# An antibody Fv against an NlpC/P60 domain protein

Target, an NlpC/P60 domain-containing protein from Gemmatimonadota (possibly one domain of it): MWGGTQDNGFDCSGLIQYAYGQHGIRLPRMSRDQAHAGAEVTPVADALRPGDILLFSARPGAGVTHVGLYVGELKFIHSSNRGVKLSRLDPADPEGAYWLDRWVGARRVIP

Starting Fv: VH: EVQLQQSGAELVKPGASVKLSCTASGFTITEFFIHWVKQRPEQGLEWIGRIDPEDGDTKYDPKFQGKATITADTSSNTAYLQLSSLTSEDTAVYYCARGRTLSYWGQGTTLTVSS VL: DIVLTQSQKFMSTSVGDRVSVTCKASQNSILFFAWYQQKPGQSPKALIYSYSTRISGVPDRFTGSGSGTDFTLTISNVQSEDLAEYFCQQANSESLTFGGGTKLEIK

Folding the sequences together gives this model.
Amino acid sequence: MWGGTQDNGFDCSGLIQYAYGQHGIRLPRMSRDQAHAGAEVTPVADALRPGDILLFSARPGAGVTHVGLYVGELKFIHSSNRGVKLSRLDPADPEGAYWLDRWVGARRVIP
Amino acid sequence: EVQLQQSGAELVKPGASVKLSCTASGFTITEFFIHWVKQRPEQGLEWIGRIDPEDGDTKYDPKFQGKATITADTSSNTAYLQLSSLTSEDTAVYYCARGRTLSYWGQGTTLTVSS
Amino acid sequence: DIVLTQSQKFMSTSVGDRVSVTCKASQNSILFFAWYQQKPGQSPKALIYSYSTRISGVPDRFTGSGSGTDFTLTISNVQSEDLAEYFCQQANSESLTFGGGTKLEIK
């Protein structure tokens, strides 16, 4: 139902690339390459800051297949096959539990 | 209402196999990983493994590789744990749980392996 | 594999007290960390995820803290219904493991 397909990989990474391009920061086009941009952030709620890139993988070992932009308060913006969407990292929310299952890292491009 | 309903208690002999079930209601199991956890008295909780029911992908703790087989039947919204070559060490309560956060747990199935 | 150690197997306390359950990880490569409560005769129940984020409906007297390899579940103003065993849990890309558990007795 909320499943990200590989079809959205370019759309979600393109959203991130566009957002940071507006601030003069050039990021790779593909989500799998964005997985290595900037500094590593421990993927826990307390470590996140607005602007951090959240990294998702369909399963362990599959590589990063989806990315999102953290906007604070356990929320992130990303591109789904239904367009740009705000979602939550909250296990009480069924969609939040889906993304938490797939959350594998975070990156900080602007210190 | 999200529920995981597990099959009833089992009494089996050493050397046999058993297949435990975990039926989901209130959600479709293809949306989440299903995990299996073993609990023996005084030994705490042990993760056995998990399945992604969407494509059948599994991962096991090395201690259970060859002992446990996790499967799912999406048409019945049910995950299964099969345990083979049973010994007294397999006597335990077995839980299924939803998602990496393990936010919803089944009620547990007591397995007794007795000669 | 990452080993989680809960050094206190048993703890005894009184209603109204403050107690801390500790959990130490063998490595700091954890992607997910959580705390669970298991009352006698019941299934485990999630309390805290992402180190300190309380699951909806969990009383605010339960707080999680820690980072790196050292984690603590604190129960303030302990109530009689807090009689339970408490487990820490970690997950990374390869494994999911639990701590050995801490049994809390209420006098």
């Amino acid at each position: 139902m909320w499943g990200g397909t590989q079809d959205n990989g370019f759309d979600c990474s393109g959203l991130i690339q566009y957002a940071y391009g507006q601030h003069g920061i050039r990021l790779p086009r593909m989500s799998r390459d964005q997985a290595h941009a900037g500094a590593e952030v421990t993927p826990v709620a307390d470590a996140l800051r607005p602007g951090d890139i959240l990294l998702f993988s369909a399963r362990p070992g599959a590589g990063v297949t989806h990315v999102g932009l953290y906007v604070g308060e356990l929320k992130f913006i990303h591109s789904s096959n239904r367009g740009v969407k705000l979602s939550r990292l909250d296990p009480a929310d069924p969609e939040g539990a889906y993304w938490l299952d797939r959350w594998v890292g975070a990156r900080r491009v602007i210190p | 209402e999200v529920q995981l309903q597990q099959s009833g208690a089992e009494l089996v002999k050493p050397g046999a196999s058993v297949k435990l079930s975990c039926t989901a209601s209130g959600f479709t199991i293809t949306e989440f990983f299903i995990h299996w956890v073993k609990q023996r008295p005084e030994q705490g909780l042990e993760w056995i493994g998990r399945i992604d029911p969407e494509d059948g992908d599994t991962k096991y703790d090395p201690k259970f590789q060859g002992k446990a087989t996790i499967t799912a039947d999406t048409s019945s919204n049910t995950a299964y744990l099969q345990l083979s070559s049973l010994t007294s060490e397999d006597t335990a309560v077995y839980y299924c749980a939803r998602g990496r956060t393990l936010s919803y747990w089944g009620q547990g199935t007591t397995l007794t392996v007795s000669s | 594999d990452i080993v989680l150690t809960q050094s206190q197997k048993f703890m005894s306390t009184s209603v109204g007290d403050r107690v801390s359950v500790t959990c130490k990880a063998s490595q700091n490569s954890i992607l997910f960390f959580a705390w669970y409560q298991q009352k006698p005769g019941q299934s485990p129940k999630a309390l805290i995820y992402s180190y300190s984020t309380r699951i909806s409906g969990v009383p605010d007297r339960f707080t999680g803290s820690g980072s790196g390899t050292d984690f603590t579940l604190t129960i303030s103003n302990v109530q009689s219904e807090d009689l339970a065993e408490y487990f820490c849990q970690q997950a990374n890309s390869e494994s999911l493991t639990f701590g050995g558990g801490t049994k809390l007795e209420i006098k």

HC and LC mark the binder's heavy and light chains, and residues without either prefix belong to the target. Numbering is sequential along each chain and follows no antibody scheme. Every structure and binding outcome here is computed, and none is measured.

The site is mostly loops and helices. At the start, CDR-H3 lies against target Leu100, Asp101 and Trp103, while acidic CDR-H2 residues meet the loop residue Arg59. CDR-H1 touches Trp2, Pro94 and Ala97. The light chain covers a largely nonpolar surface that includes Pro43, Val44, Pro91 and Val104.

Each variant is built on the running best and compared with it.

## CDR-H3 and the surrounding loops

HC G99E, in CDR-H3, is predicted to bind worse than the starting design. HC Gly99 only grazes target Asp101, and the variant cannot be placed with confidence. Glutamate may crowd this spot or repel the aspartate.

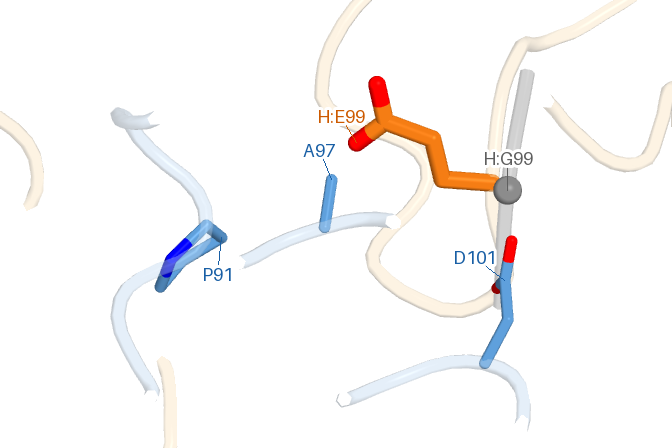
HC G99E with target Pro91, Ala97 and Asp101, showing the old residue in gray, the new one in orange and the target in blue. The close-ups each come from a single predicted structure, whose polar contacts are dashed; the text counts only contacts that most of the models share.

With HC R100I, predicted affinity is lower. HC Arg100 hydrogen-bonds to the backbone of Leu100 and Trp103, rests against Asp101, and bonds to that residue through its own backbone. No reliable pose emerges for isoleucine, but its side chain cannot donate hydrogen bonds, which is a likely cost.

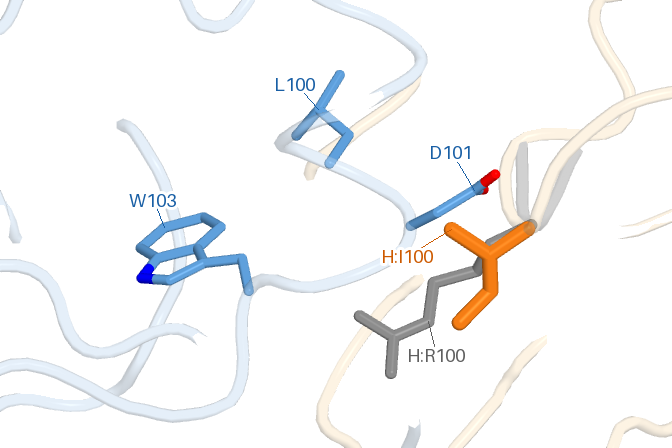
HC R100I beside target Leu100, Asp101 and Trp103.

Together, HC T28S, HC F33Y and LC L31R are computed to be unfavorable. In CDR-H1, HC Thr28 has no lasting contact and HC Phe33 only brushes the target. LC Leu31, in CDR-L1, sits against Pro43 and Val104. A charged arginine may suit that nonpolar patch poorly, though the new pose is uncertain and the swaps cannot be separated.

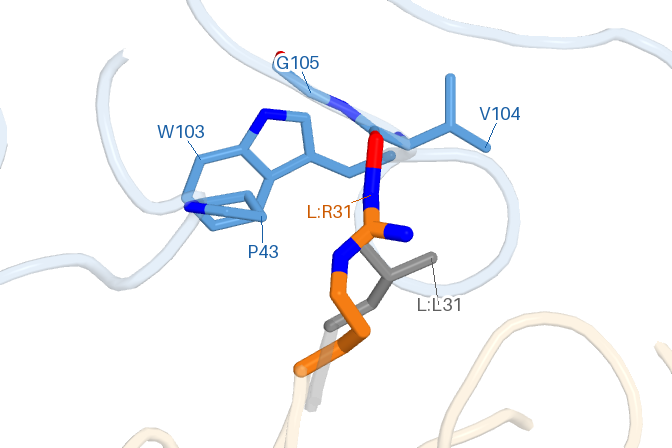
LC L31R with target Pro43, Trp103, Val104 and Gly105.

The variant carrying HC F32Y, HC T101H and LC Y51I is predicted to bind worse. Each swap alters a packing residue: HC Phe32 lies on Pro94 and Ala97, HC Thr101 on Pro91 and Leu100, and LC Tyr51 on Val44. The new shapes may fit these nonpolar surfaces less well, but there is no dependable pose to check.

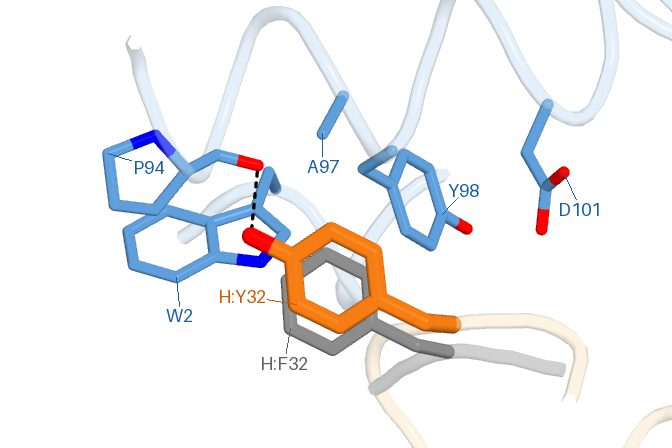
HC F32Y among target Trp2, Pro94, Ala97, Tyr98 and Asp101.

HC T101R alone lowers predicted affinity. The compact threonine fits against Pro91 and Leu100, whereas the arginine variant finds no convincing placement. A long, charged side chain is probably too much for this space.

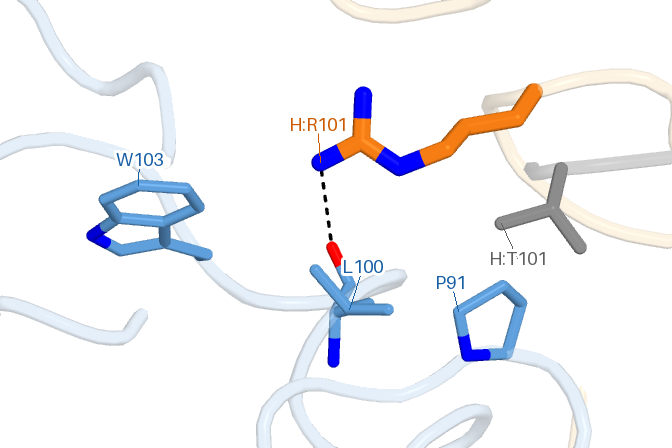
HC T101R near target Pro91, Leu100 and Trp103.

For HC D57E, HC R100Y and LC S93V combined, predicted affinity is lower, and the starting design remains the running best. HC Asp57 forms a salt bridge with Arg59, and LC Ser93 skims Pro60. The new contacts are unresolved. Since glutamate keeps the charge, losing the side-chain hydrogen bonds of HC Arg100 is a plausible cause, though not an isolated one.

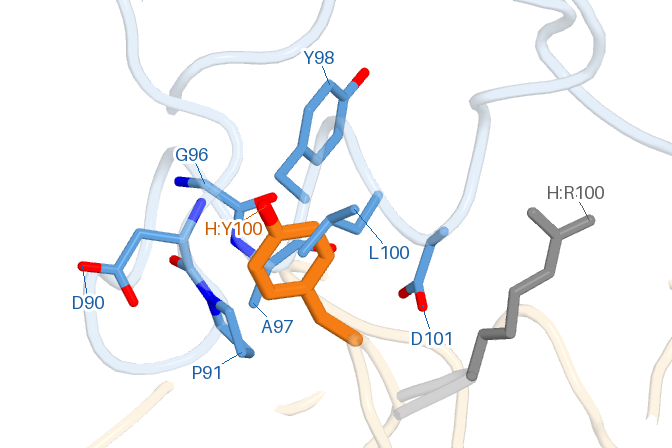
HC R100Y, laid onto the earlier pose, with target Pro91, Ala97, Tyr98, Leu100 and Asp101.

## Around target Pro91, Arg59 and Asp101

LC I55L, in CDR-L2, is predicted to bind better and becomes the running best. Both isomers lie against Pro91, and elsewhere HC Phe32 gains contact with Trp2. Moving the branch point one carbon outward may ease the fit on the proline ring, although the local contacts show no clear cause.

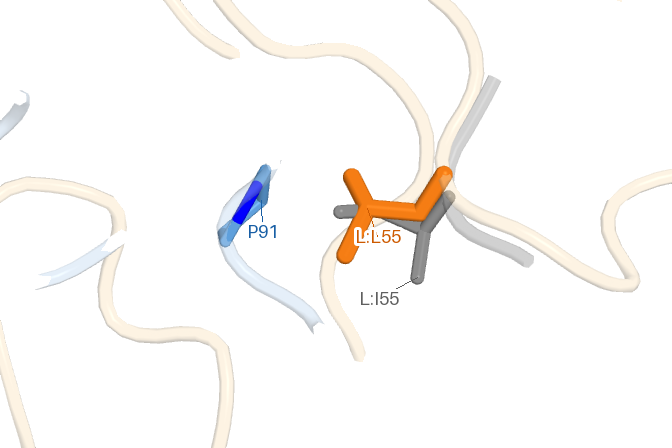
LC I55L against target Pro91.

HC D55N, in CDR-H2, is computed to be unfavorable. HC Asp55 makes a salt bridge with Arg59, and the variant has no trustworthy pose. Asparagine is nearly the same size but neutral, which suggests that the negative charge matters here.

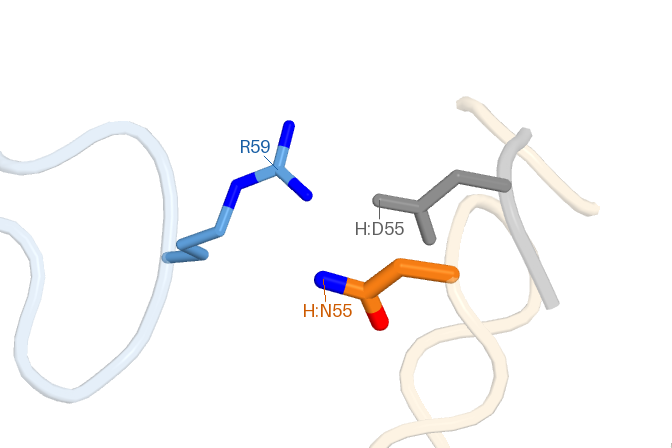
HC D55N beside target Arg59.

Combining HC D52W, HC R100Y and HC T101M gives a far lower predicted affinity. In the running best, HC Asp52 also pairs with Arg59, HC Arg100 bonds to the target backbone, and HC Thr101 touches Pro91. The variant cannot be positioned reliably. Lost charges and added bulk could both contribute.

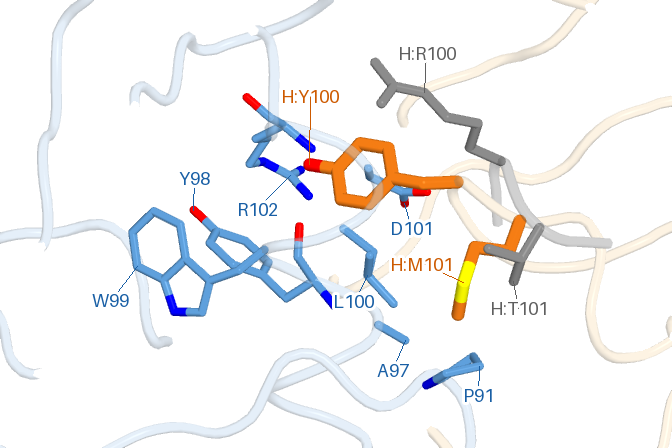
HC R100Y and HC T101M, overlaid on the earlier pose, with target Pro91 and Ala97 through Arg102.

On its own, HC R100L is predicted to bind far worse. As with isoleucine, no credible pose is found. Neither aliphatic side chain can replace arginine's bonds to the backbone of Leu100 and Trp103, so this position appears to need a long hydrogen-bond donor.

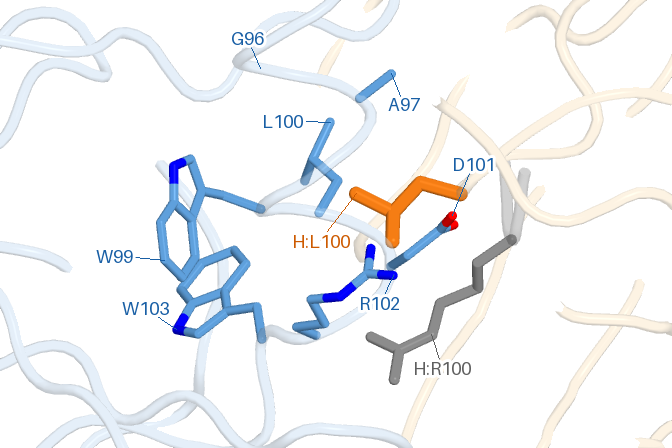
HC R100L, superimposed on the earlier pose, with target Ala97, Leu100, Asp101 and Trp103.

HC D57T, HC G99H and LC Y49I are together computed to be strongly unfavorable. The swaps remove an acid that pairs with Arg59, put a ring in place of glycine near Asp101, and replace a framework tyrosine. That residue, LC Tyr49, lies on Pro91 and Leu100 and hydrogen-bonds to the Leu89 backbone. With the new arrangement uncertain, any of these changes could be responsible.

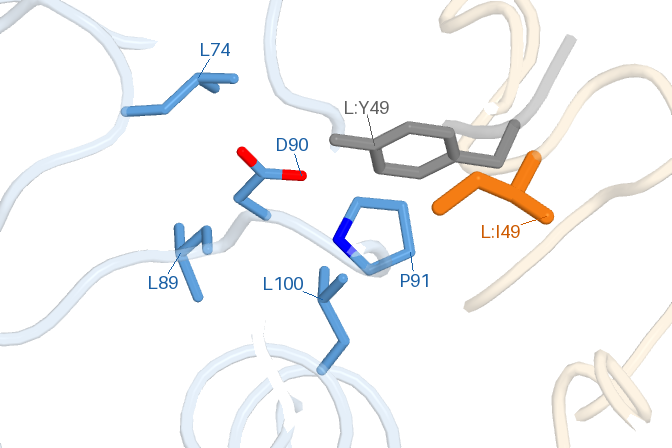
LC Y49I with target Leu74, Leu89, Asp90, Pro91 and Leu100.

Predicted affinity is lower with HC F33I, HC Y104R and LC Y49V. In the running best, HC Phe33 presses against Arg59 and Asp101 and bonds to Asp101 through its backbone, but isoleucine only grazes them. LC Val49 keeps Pro91 while losing Leu100 and the bond to Leu89. HC Arg104 gives up the tyrosine's faint touch on Pro91 and Ala92.

Elsewhere, HC Phe32 and HC Thr101 lose packing, while HC Glu31 gains a backbone bond to Arg102 and LC Thr53 reaches Pro91. The pattern suggests that small branched residues cover this surface less well than aromatic rings.

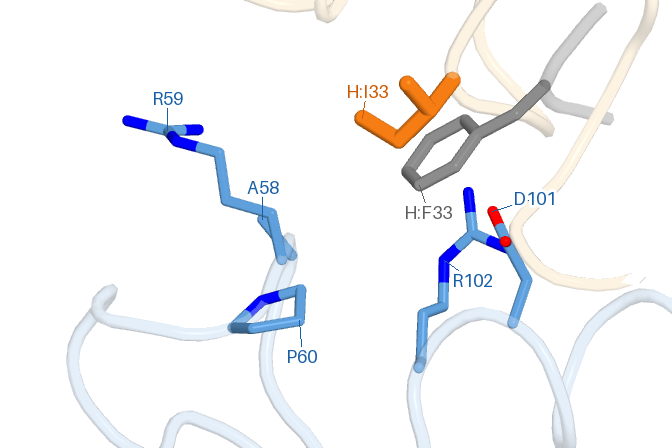
HC F33I near target Ala58, Arg59, Pro60, Asp101 and Arg102.

## Charged residues in CDR-H1 and CDR-H2

HC E31D raises predicted affinity and is carried forward with LC I55L. The shorter acid keeps the charge and still lies against Trp2. Across the interface, LC Leu31 gains packing on Val104 and LC Ser52 loses a hydrogen bond to Asp46. These mixed changes do not clearly explain the gain.

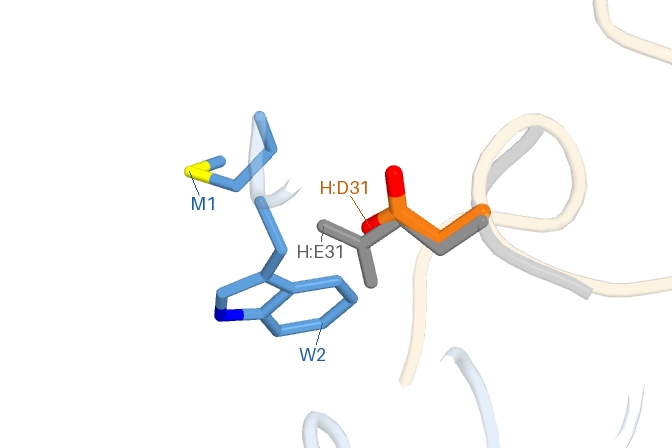
HC E31D beside target Met1 and Trp2.

The HC R50S variant is predicted to bind worse. HC Arg50 sits close to the like charge of Arg59, and serine makes no steady target contact, so relief might be expected. LC Ser52 does recover its bond to Asp46, but HC Phe33 loses its packing on Asp101. The arginine may help hold neighboring binder residues in place.

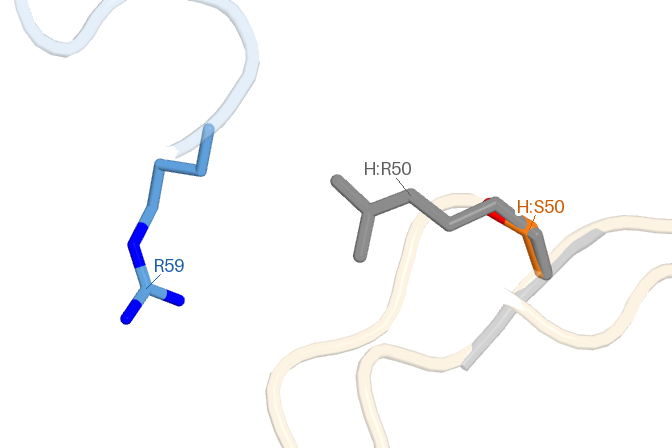
HC R50S with target Arg59.

## CDR-H3 and the light-chain loops

With HC L102T, LC L31Q and LC A91G, predicted affinity is far higher, and this variant becomes the running best. HC Thr102 settles against Pro91, whereas leucine had no stable contact. LC Gln31 trades leucine's packing on Val104 for packing on Pro43 and a hydrogen bond to the Trp103 backbone. LC position 91, in CDR-L3, has no steady contact before or after.

The pose also shifts. HC Val2 and HC Phe27 take over Pro94 from HC Phe32, and the HC Thr30 backbone bonds to Arg59. HC Phe33 loses its packing on Arg59 and its bond to Asp101. The glutamine amide may anchor this arrangement while the smaller residues make room for it, but no single swap can be credited.

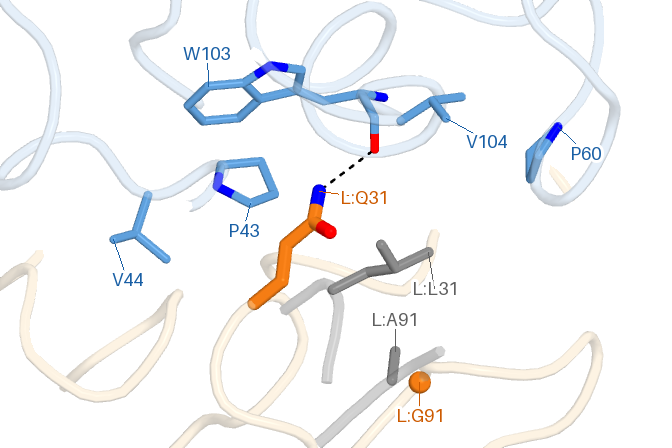
LC L31Q and LC A91G with target Pro43, Val44, Pro60, Trp103 and Val104.

A variant with HC D31Y, HC R100H and HC T102N is predicted to bind far worse. In the shifted pose, HC Asp31 rests on Tyr98 and bonds through its backbone to Arg102, HC Arg100 bonds to Asp101, and HC Thr102 meets Pro91. The replacements have no reliable placement. Histidine lacks arginine's reach, asparagine lacks threonine's methyl group and tyrosine adds bulk, any of which could hurt.

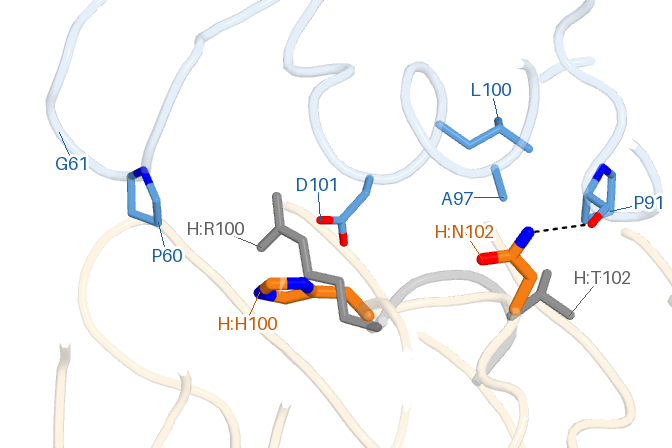
HC R100H and HC T102N with target Pro60, Gly61, Pro91, Ala97, Leu100 and Asp101.

The set HC G99D, HC T101I and LC S52Y is computed to be highly unfavorable. In the running best, HC Thr101 hydrogen-bonds to Asp101 and the Leu100 backbone, and LC Ser52 bonds to Asp46. The swaps replace both small hydroxyl residues and put an acid near Asp101. Lost bonds and charge repulsion are reasonable explanations, though the pose is too uncertain to confirm them.

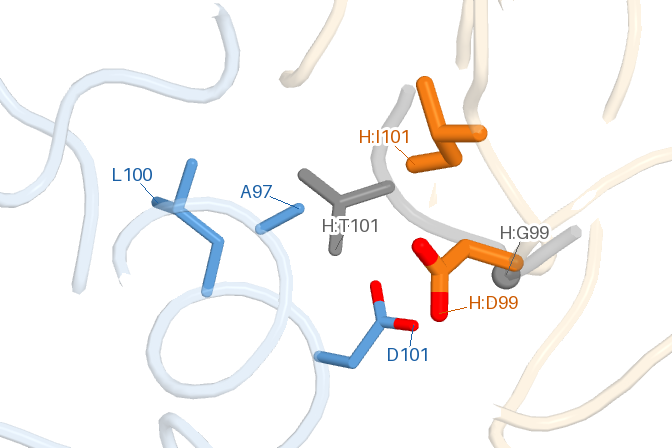
HC T101I and HC G99D, laid onto the earlier pose, with target Ala97, Leu100 and Asp101.

## The whole interface

The overall best design carries HC E31D, HC L102T, LC L31Q, LC I55L and LC A91G. It is predicted to bind far better than the start, and its modelled interface is moderately confident.

Final Fv: VH: EVQLQQSGAELVKPGASVKLSCTASGFTITDFFIHWVKQRPEQGLEWIGRIDPEDGDTKYDPKFQGKATITADTSSNTAYLQLSSLTSEDTAVYYCARGRTTSYWGQGTTLTVSS VL: DIVLTQSQKFMSTSVGDRVSVTCKASQNSIQFFAWYQQKPGQSPKALIYSYSTRLSGVPDRFTGSGSGTDFTLTISNVQSEDLAEYFCQQGNSESLTFGGGTKLEIK

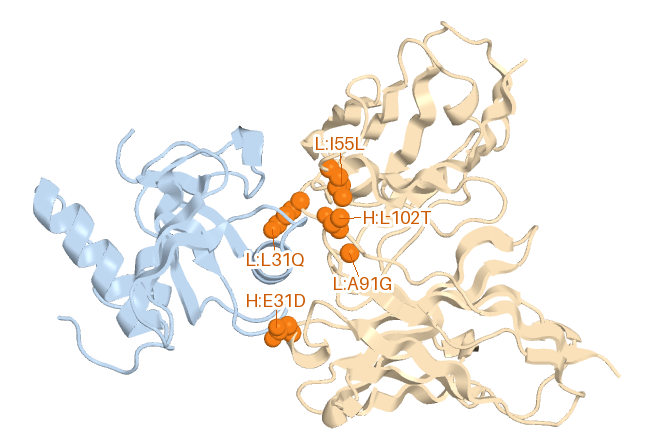
The final complex, with the target in pale blue, the binder in pale orange and side chains that differ from the start as orange spheres.

At the center, the predictions favor a polar CDR-H3 that hydrogen-bonds to target Leu100 and Asp101: glycine at HC 99, arginine at HC 100 and threonine at HC 101. Every variant that alters one of these has lower predicted affinity, including single swaps at each position.

Near Arg59, they favor an acidic CDR-H2. HC Asp55 appears to matter in the earlier pose, while in the final one HC Asp52 forms the salt bridge and HC Glu54 lies alongside. The shorter acid is preferred at HC 31.

The target's prolines and valines are met by rings and uncharged side chains. HC Phe27 covers Pro94, HC Phe33 covers Pro60, LC Tyr49 covers Pro91 and LC Tyr51 covers Val44, and leucine is preferred to isoleucine at LC 55. LC Tyr51 and LC Ser52 also bond to Asp46. HC Thr102, LC Gln31 and LC Gly91 are favored as a set.

The predictions argue against acids at HC 99, hydrophobic or aromatic replacements for HC Arg100, and larger residues at HC 101. They also caution against removing HC Arg50 simply because it sits near a like charge.